# Editing a minibinder against FliW

The target is the flagellar assembly factor FliW from Oceanirhabdus.

Target sequence: MELISKVHGKIEYTENEVIRFGKGLLGFEGLNNFIIKEIEGNPIFKLMHSLDNMDVAFVIISTFECEKHYEIKLNEDTLSGLQIYEPSDVVLYSIVTLHSEMKNITANLRAPLAVNIKKNLGEQIIINKEEYLVKHPIFKGVTECL

Starting binder: MVEEMKKLLKWARSQKERNPQFKLQFRVNIIAYALLIQLYGGSKEAKELLREAIKLWKEVEKQ

A model of the two together, with the target as the first chain:
């Protein structure tokens, strides 16, 4: 199967790579089918592309790469809806917002994506902790090194 | 890290078309290595390669 993205070109995928977001994403509630693909040569960021809207894609990072002490508790509705039975069933991703200046590149730590990697089910969840920002900077004062 | 950054630069210089796919891939890879250096540190050579990649990106961005 193949997806033709205006920005990302031709992306090949198989049906078993399709991840279902039954509730969609915040601001994209009608988009329910996504793929997550590696970005060639990139050890950290991935591409999450909608299969329902060819203009919608996100750069994502593992939430723990941004914040090693990231702590969440998934509620029972999320656990049952994603069919999560043990910690190894779930991966957390954060949507990255790119910017021309490195200091303004952010990850959304307030609303991570919880993905059951075995069942290909996902949900965007909201974490009610004040230290987790929607626009959390991923670079801490490194502009001089760049 | 250093060897992979050398591959990134070789790849970027070899691209004949600087289309949006190339620009996104190159930019996101630069950001990835900058973040890895912030998180885990980098050798002097890795930092020099990052500066070289950013310089090339600024040329690419103008196109």
């Amino acid at each position: 199967m193949e997806l033709i993205s205006k920005v990302h070109g031709k992306i090949e995928y198989t049906e078993n790579e399709v991840i279902r977001f039954g509730k969609g994403l915040l601001g994209f509630e009608g988009l329910n089918n996504f793929i997550i693909k590696e970005i060639e040569g990139n050890p950290i960021f991935k591409l999450m592309h909608s299969l329902d809207n060819m203009d919608v894609a996100f750069v994502i990072i593992s939430t723990f790469e941004c914040e090693k002490h990231y702590e969440i508790k998934l509620n029972e509705d999320t656990l049952s809806g994603l069919q999560i039975y043990e910690p190894s069933d779930v991966v957390l991703y954060s949507i990255v917002t790119l910017h021309s200046e490195m200091k303004n590149i952010t990850a959304n730590l307030r609303a991570p994506l919880a993905v059951n990697i075995k069942k290909n089910l996902g949900e965007q969840i909201i974490i009610n902790k004040e230290e987790y920002l929607v626009k959390h900077p991923i670079f801490k004062g490194v502009t001089e090194c760049l | 890290m250093v060897e992979e950054m050398k591959k990134l630069l070789k790849w970027a210089r070899s691209q004949k078309e600087r289309n949006p796919q190339f620009k996104l891939q190159f930019r996101v890879n630069i950001i990835a290595y900058a973040l890895l250096i912030q998180l885990y540190g980098g050798s002097k050579e890795a930092k020099e390669l990052l500066r070289e990649a950013i310089k090339l990106w600024k040329e690419v961005e103008k196109q």

All structures and binding effects here are computed from predicted interfaces, not measured.

## Helix 2 along the target's loops and Phe45

P20L+A32H is expected to reduce affinity relative to the starting design, our initial reference. Binder Leu20 packs on target Val7, which proline only grazes. His32 gives up alanine's contact with target Phe45 to pack on Pro43 and Ile44 and hydrogen bond to Asn42. Meanwhile, binder Asn29 loses its bonds to that loop's backbone. Either edit could be responsible.

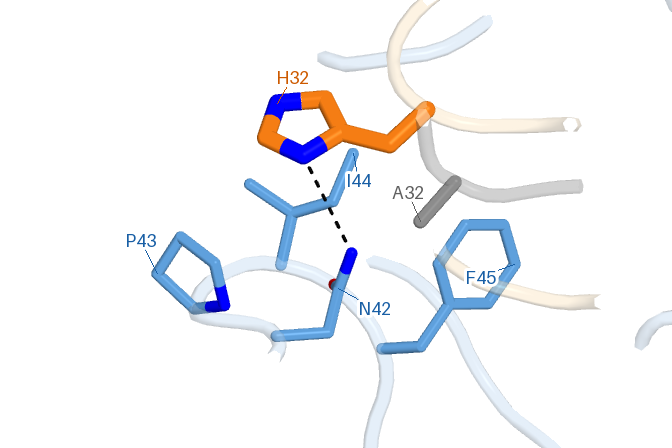
A32H beside target Asn42, Pro43, Ile44 and Phe45, with the old side chain gray, the new one orange and target residues blue. Each close-up shows one of several predicted models, with close polar atoms joined by dashes; the description keeps to bonds found in a majority of the models.

I31T scores far below the reference. Binder Ile31 sits among target Phe45, Met102, Ile105 and Phe139. Threonine keeps most of these neighbors, trading Met102 for Leu98, but probably pays for placing a hydroxyl in such a greasy patch.

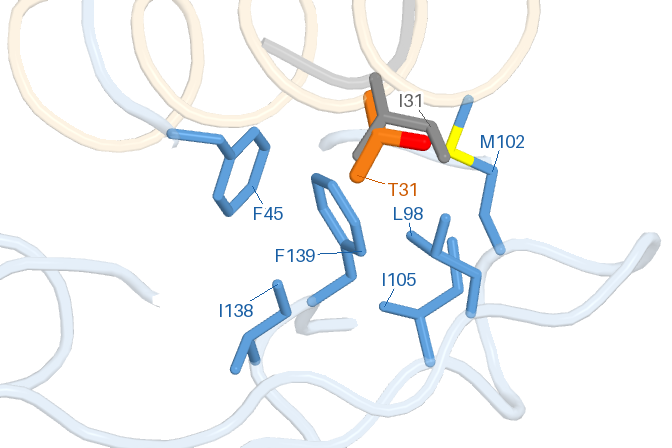
I31T among target Phe45, Leu98, Met102, Ile105, Ile138 and Phe139.

Q25L is predicted to diminish binding. Binder Gln25 hydrogen bonds to the backbone of target Glu40, while leucine has no polar group to offer and only brushes Ile39 and Glu40.

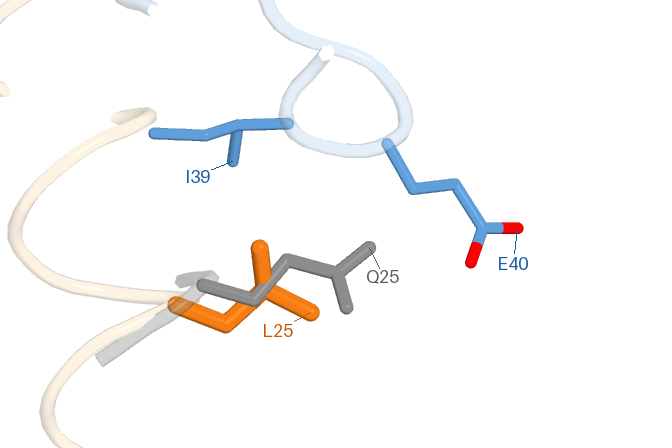
Q25L beside target Ile39 and Glu40.

With A32S+L50Q, predicted binding drops sharply. Binder Ala32 packs on target Phe45, and Leu50, on helix 3, has no consistent target contact. Both become more polar, but the variant has no reliable pose from which to read a cause.

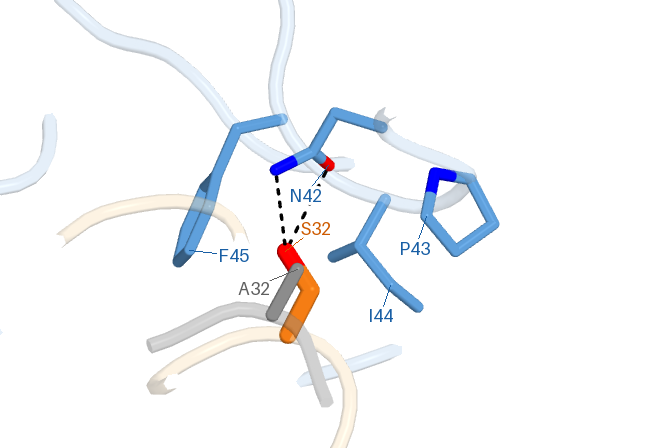
A32S with target Asn42, Pro43, Ile44 and Phe45.

I31L is expected to enhance affinity and becomes the reference. Binder Leu31 touches the same target residues as isoleucine, and a few contacts elsewhere disappear, so the contacts don't explain the gain. Leucine may fit the patch more comfortably, and it generally suits helices better than β-branched residues do.

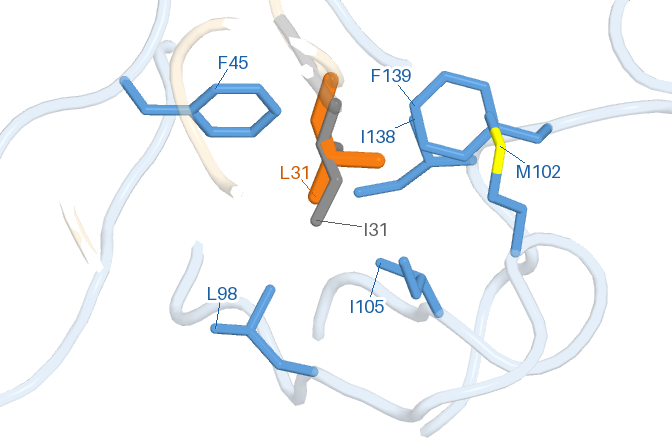
I31L among target Phe45, Leu98, Met102, Ile105, Ile138 and Phe139.

## The binder face opposite target Glu40 to Ile44

Q25R scores about level with the reference, which stays. Binder Arg25 replaces the backbone hydrogen bond to target Glu40 with packing and a salt bridge to the same residue, apparently an even trade.

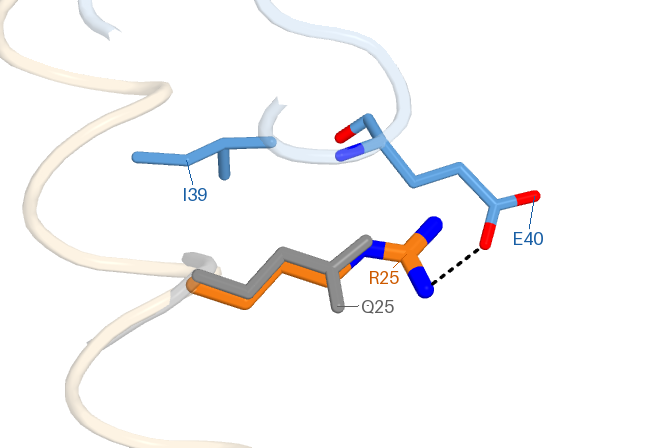
Q25R beside target Ile39 and Glu40.

Y33N is predicted to diminish binding greatly. Binder Tyr33 packs on target Pro43 and hydrogen bonds to the Gly41 backbone. Asparagine seems too short to reach either, and neighboring Asn29 on the binder also loses a bond to target Asn42.

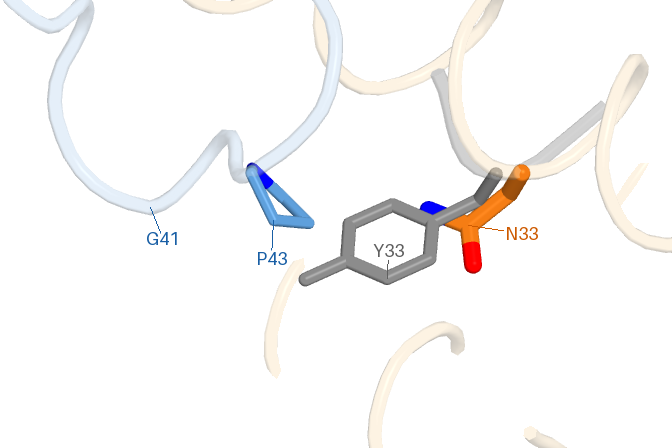
Y33N near target Gly41 and Pro43.

R27Y+A32Y leaves predicted binding essentially unchanged and is not kept. Binder Arg27 bonds to the backbone of target His99 and Ser100; tyrosine keeps the His99 bond and packs on Ile105. Binder Tyr32 extends alanine's packing on target Ile44 and Phe45 to Asn42 and Pro43, but binder Val28 loses its backbone bond to Asn42. Gains and losses may cancel.

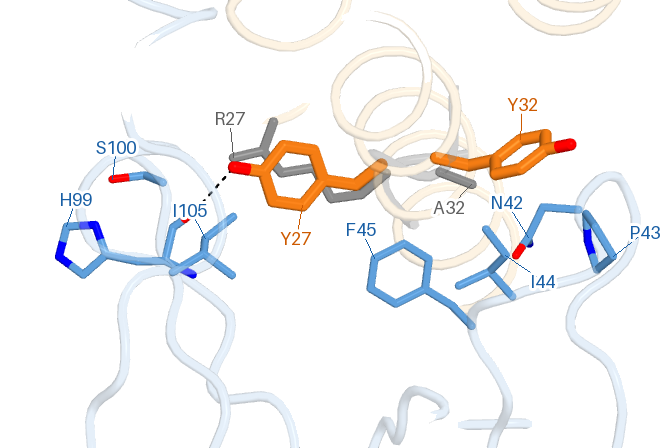
R27Y+A32Y with target Asn42, Pro43, Ile44, Phe45, His99, Ser100 and Ile105.

A32W scores below the reference. Tryptophan covers target Asn42 through Phe45, as tyrosine does, while binder Gln25 and Val28 lose their hydrogen bonds to that loop. The large ring may gain its contacts by unsettling its neighbors.

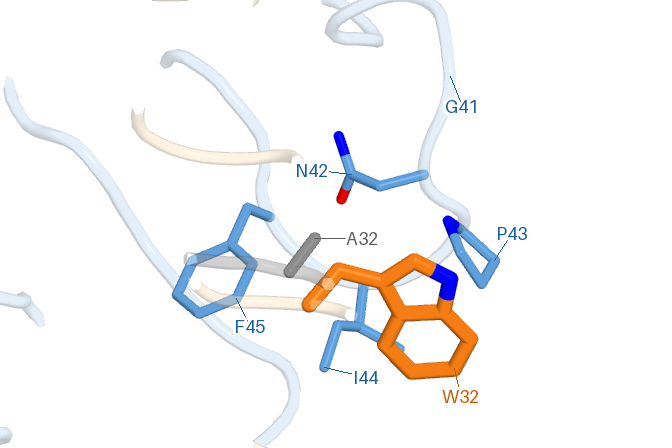
A32W against target Gly41, Asn42, Pro43, Ile44 and Phe45.

For Y33K, a large reduction in affinity is expected. Lysine preserves the bond to the target Gly41 backbone but not the packing on Pro43, and binder Asn29 again loses a bond to target Asn42. Reaching the loop seems insufficient, which suggests that the tyrosine ring matters.

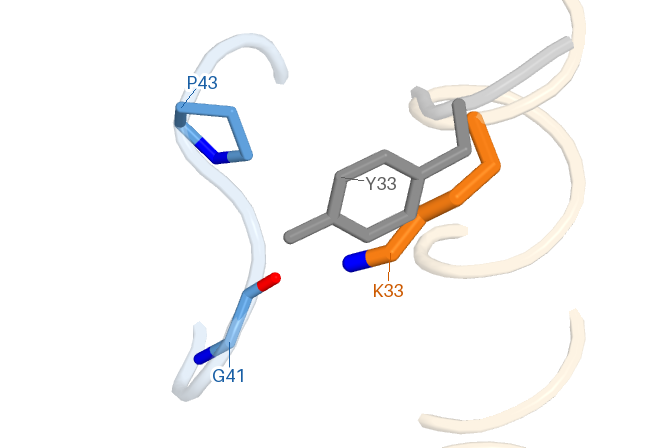
Y33K near target Gly41 and Pro43.

R27Q+A32L makes little difference to predicted binding, so the reference stands. Binder Gln27 keeps the bond to target His99, drops the one to Ser100 and packs on Leu98. Leu32 shifts off target Phe45 to lie on Asn42, Pro43 and Ile44. A larger residue can evidently be accommodated at binder position 32, at least alongside an edit at 27.

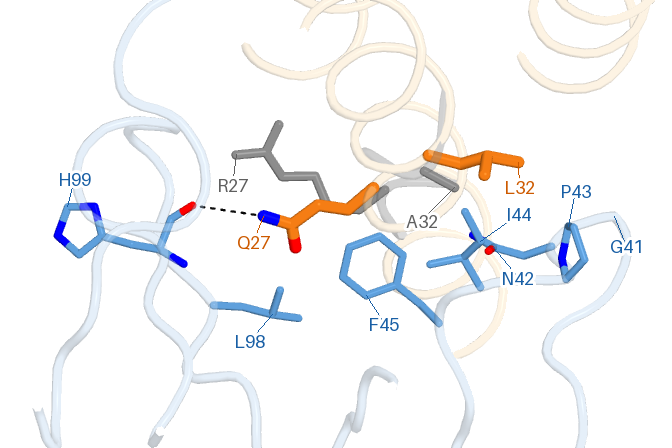
R27Q+A32L with target Gly41 through Phe45, Leu98 and His99.

## Helix 2 from the Glu40 loop to Phe139 and Glu65

A32V+L35I scores far below the reference. Binder Ala32 rests on target Ile44 and Phe45, and Leu35 on target Ile138 and Phe139. β-branched replacements a turn apart could strain the helix or its packing, but no dependable pose emerges to check this.

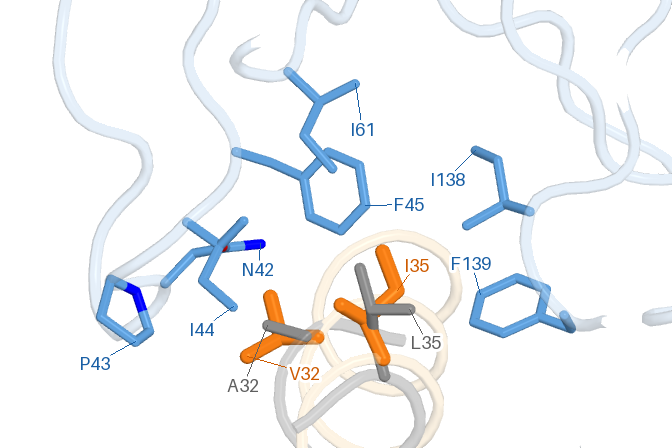
A32V+L35I with target Asn42 through Phe45, Ile61, Ile138 and Phe139.

N29K+Q38W is expected to reduce affinity severely. Binder Asn29 hydrogen bonds to target Glu40 and Asn42, and binder Gln38 to the backbone of target Ile138 and Lys140. Neither replacement is likely to reproduce that amide geometry, though the pose is uncertain and the two effects can't be separated.

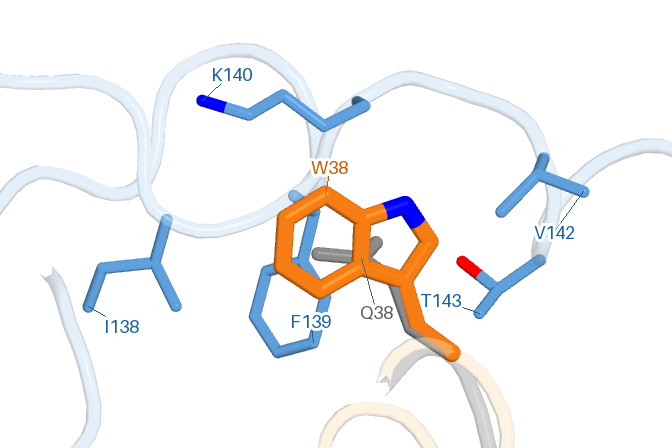
Q38W, laid onto the reference's pose, with target Ile138, Phe139, Lys140, Val142 and Thr143.

A32S alone is predicted to diminish binding greatly. Serine keeps alanine's contacts, adds target Pro43 and bonds to Asn42, yet binder Tyr33 loses its hold on target Gly41 and Pro43. A hydroxyl may be poorly suited to lying against Ile44 and Phe45. This edit could also account for the earlier A32S+L50Q result.

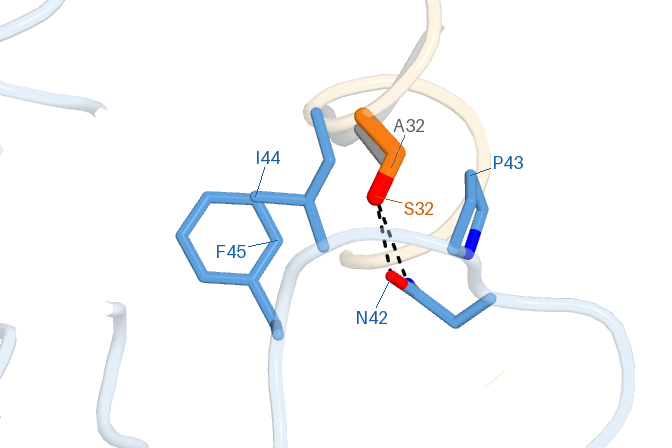
A32S against target Asn42, Pro43, Ile44 and Phe45.

L39K is predicted to boost binding and is carried forward. Binder Leu39 hardly reaches target Glu65, whereas lysine forms a salt bridge with it and bonds to its backbone. Giving that acid a charged partner plausibly outweighs the loss of binder Gln25's bond to target Glu40 and of binder Tyr33's packing on target Pro43.

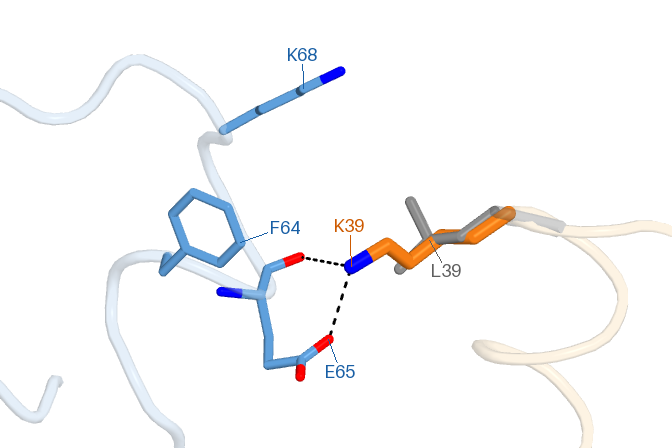
L39K beside target Phe64, Glu65 and Lys68.

Q25N scores below the new reference. Binder Gln25 now only skims target Ile39 and Glu40, and the shorter asparagine skims just Ile39. That small change explains little, but together with the leucine and arginine variants it suggests that this position prefers a long polar side chain.

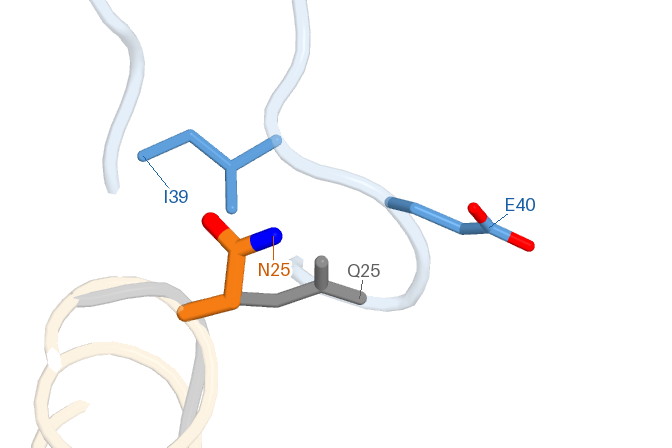
Q25N beside target Ile39 and Glu40.

L35I by itself is expected to reduce affinity. Isoleucine keeps target Ile138 but swaps Phe139 for Phe45, while binder Leu31 loses target Met102 and binder Arg27 and Asn29 give up bonds to the target backbone. Branching close to the main chain may shift how the helix sits.

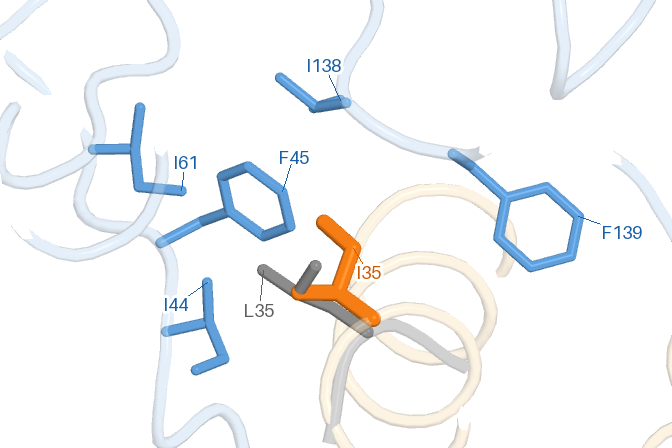
L35I among target Ile44, Phe45, Ile61, Ile138 and Phe139.

## The start of helix 2, and helix 3

L24F+V28M scores above the reference and replaces it. Binder Leu24 packs on target His8, and phenylalanine also reaches Ile39 and Val59. Met28 keeps valine's contacts with target Ile39 and Val59 and its backbone bond to Asn42, adding Phe45 and Leu98. Fuller coverage of this hydrophobic surface is the likely benefit, although neither edit is tested alone.

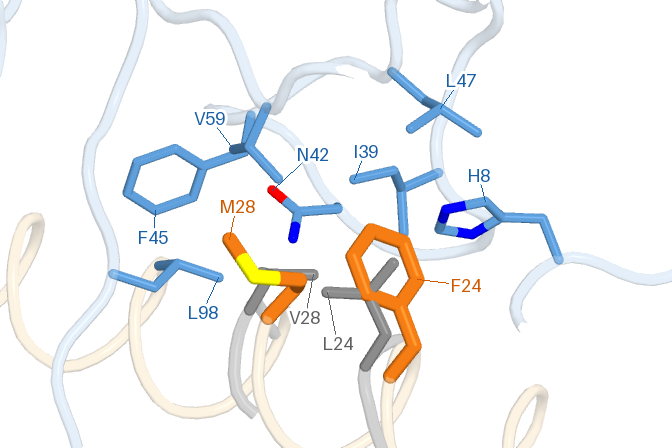
L24F+V28M with target His8, Ile39, Asn42, Phe45, Leu47, Val59 and Leu98.

R51W has no appreciable effect on predicted binding and is not adopted. Binder Arg51, on helix 3, bonds to the backbone of target Cys145 and packs on Leu146. Tryptophan makes no lasting contact, so these interactions with the target's tail probably contribute little.

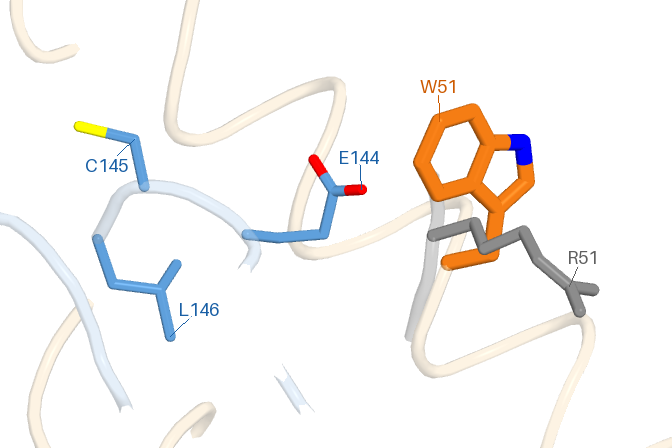
R51W near target Glu144, Cys145 and Leu146.

## What FliW wants from a binder

The best design carries L24F+V28M+I31L+L39K. It scores far above the start, and its interface is confidently predicted.

Final binder: MVEEMKKLLKWARSQKERNPQFKFQFRMNILAYALLIQKYGGSKEAKELLREAIKLWKEVEKQ

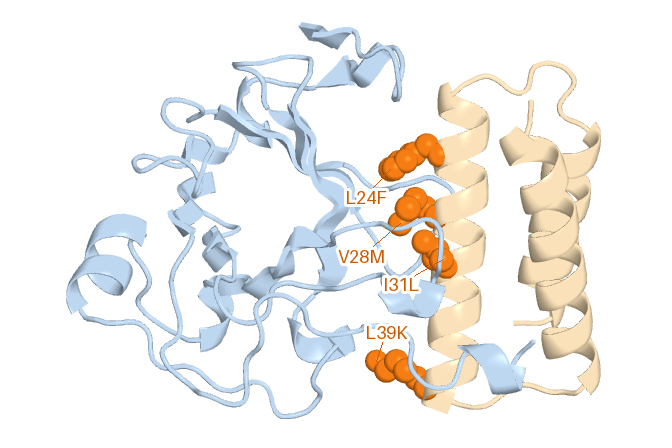
The final complex, with the target pale blue, the binder pale orange and side chains that differ from the start as orange spheres.

The predictions favor a hydrophobic stripe along binder helix 2. Phe24 and Met28 together cover the target surface around Ile39 and Val59, while Leu31 and Leu35 meet the patch around Phe45 and Phe139. Leucine is preferred to isoleucine at both 31 and 35, and threonine at 31 is strongly disfavored. Binder position 32 does well with alanine. Serine and tryptophan score below it, and tyrosine and leucine only break even when paired with edits at 27.

Around that stripe, the predictions favor binder Lys39 opposite target Glu65, and glutamine or arginine at binder position 25 over leucine or asparagine. Binder Asn29 and Gln38 bond to the target backbone and look worth keeping, though they are only tested together. Both replacements for binder Tyr33 are heavily penalized, even though its contacts fade in the best design, so its role is not fully explained. Binder position 51 appears tolerant. Avoid adding bulk or polar groups simply to collect contacts, since several variants that gain them are predicted to bind less well.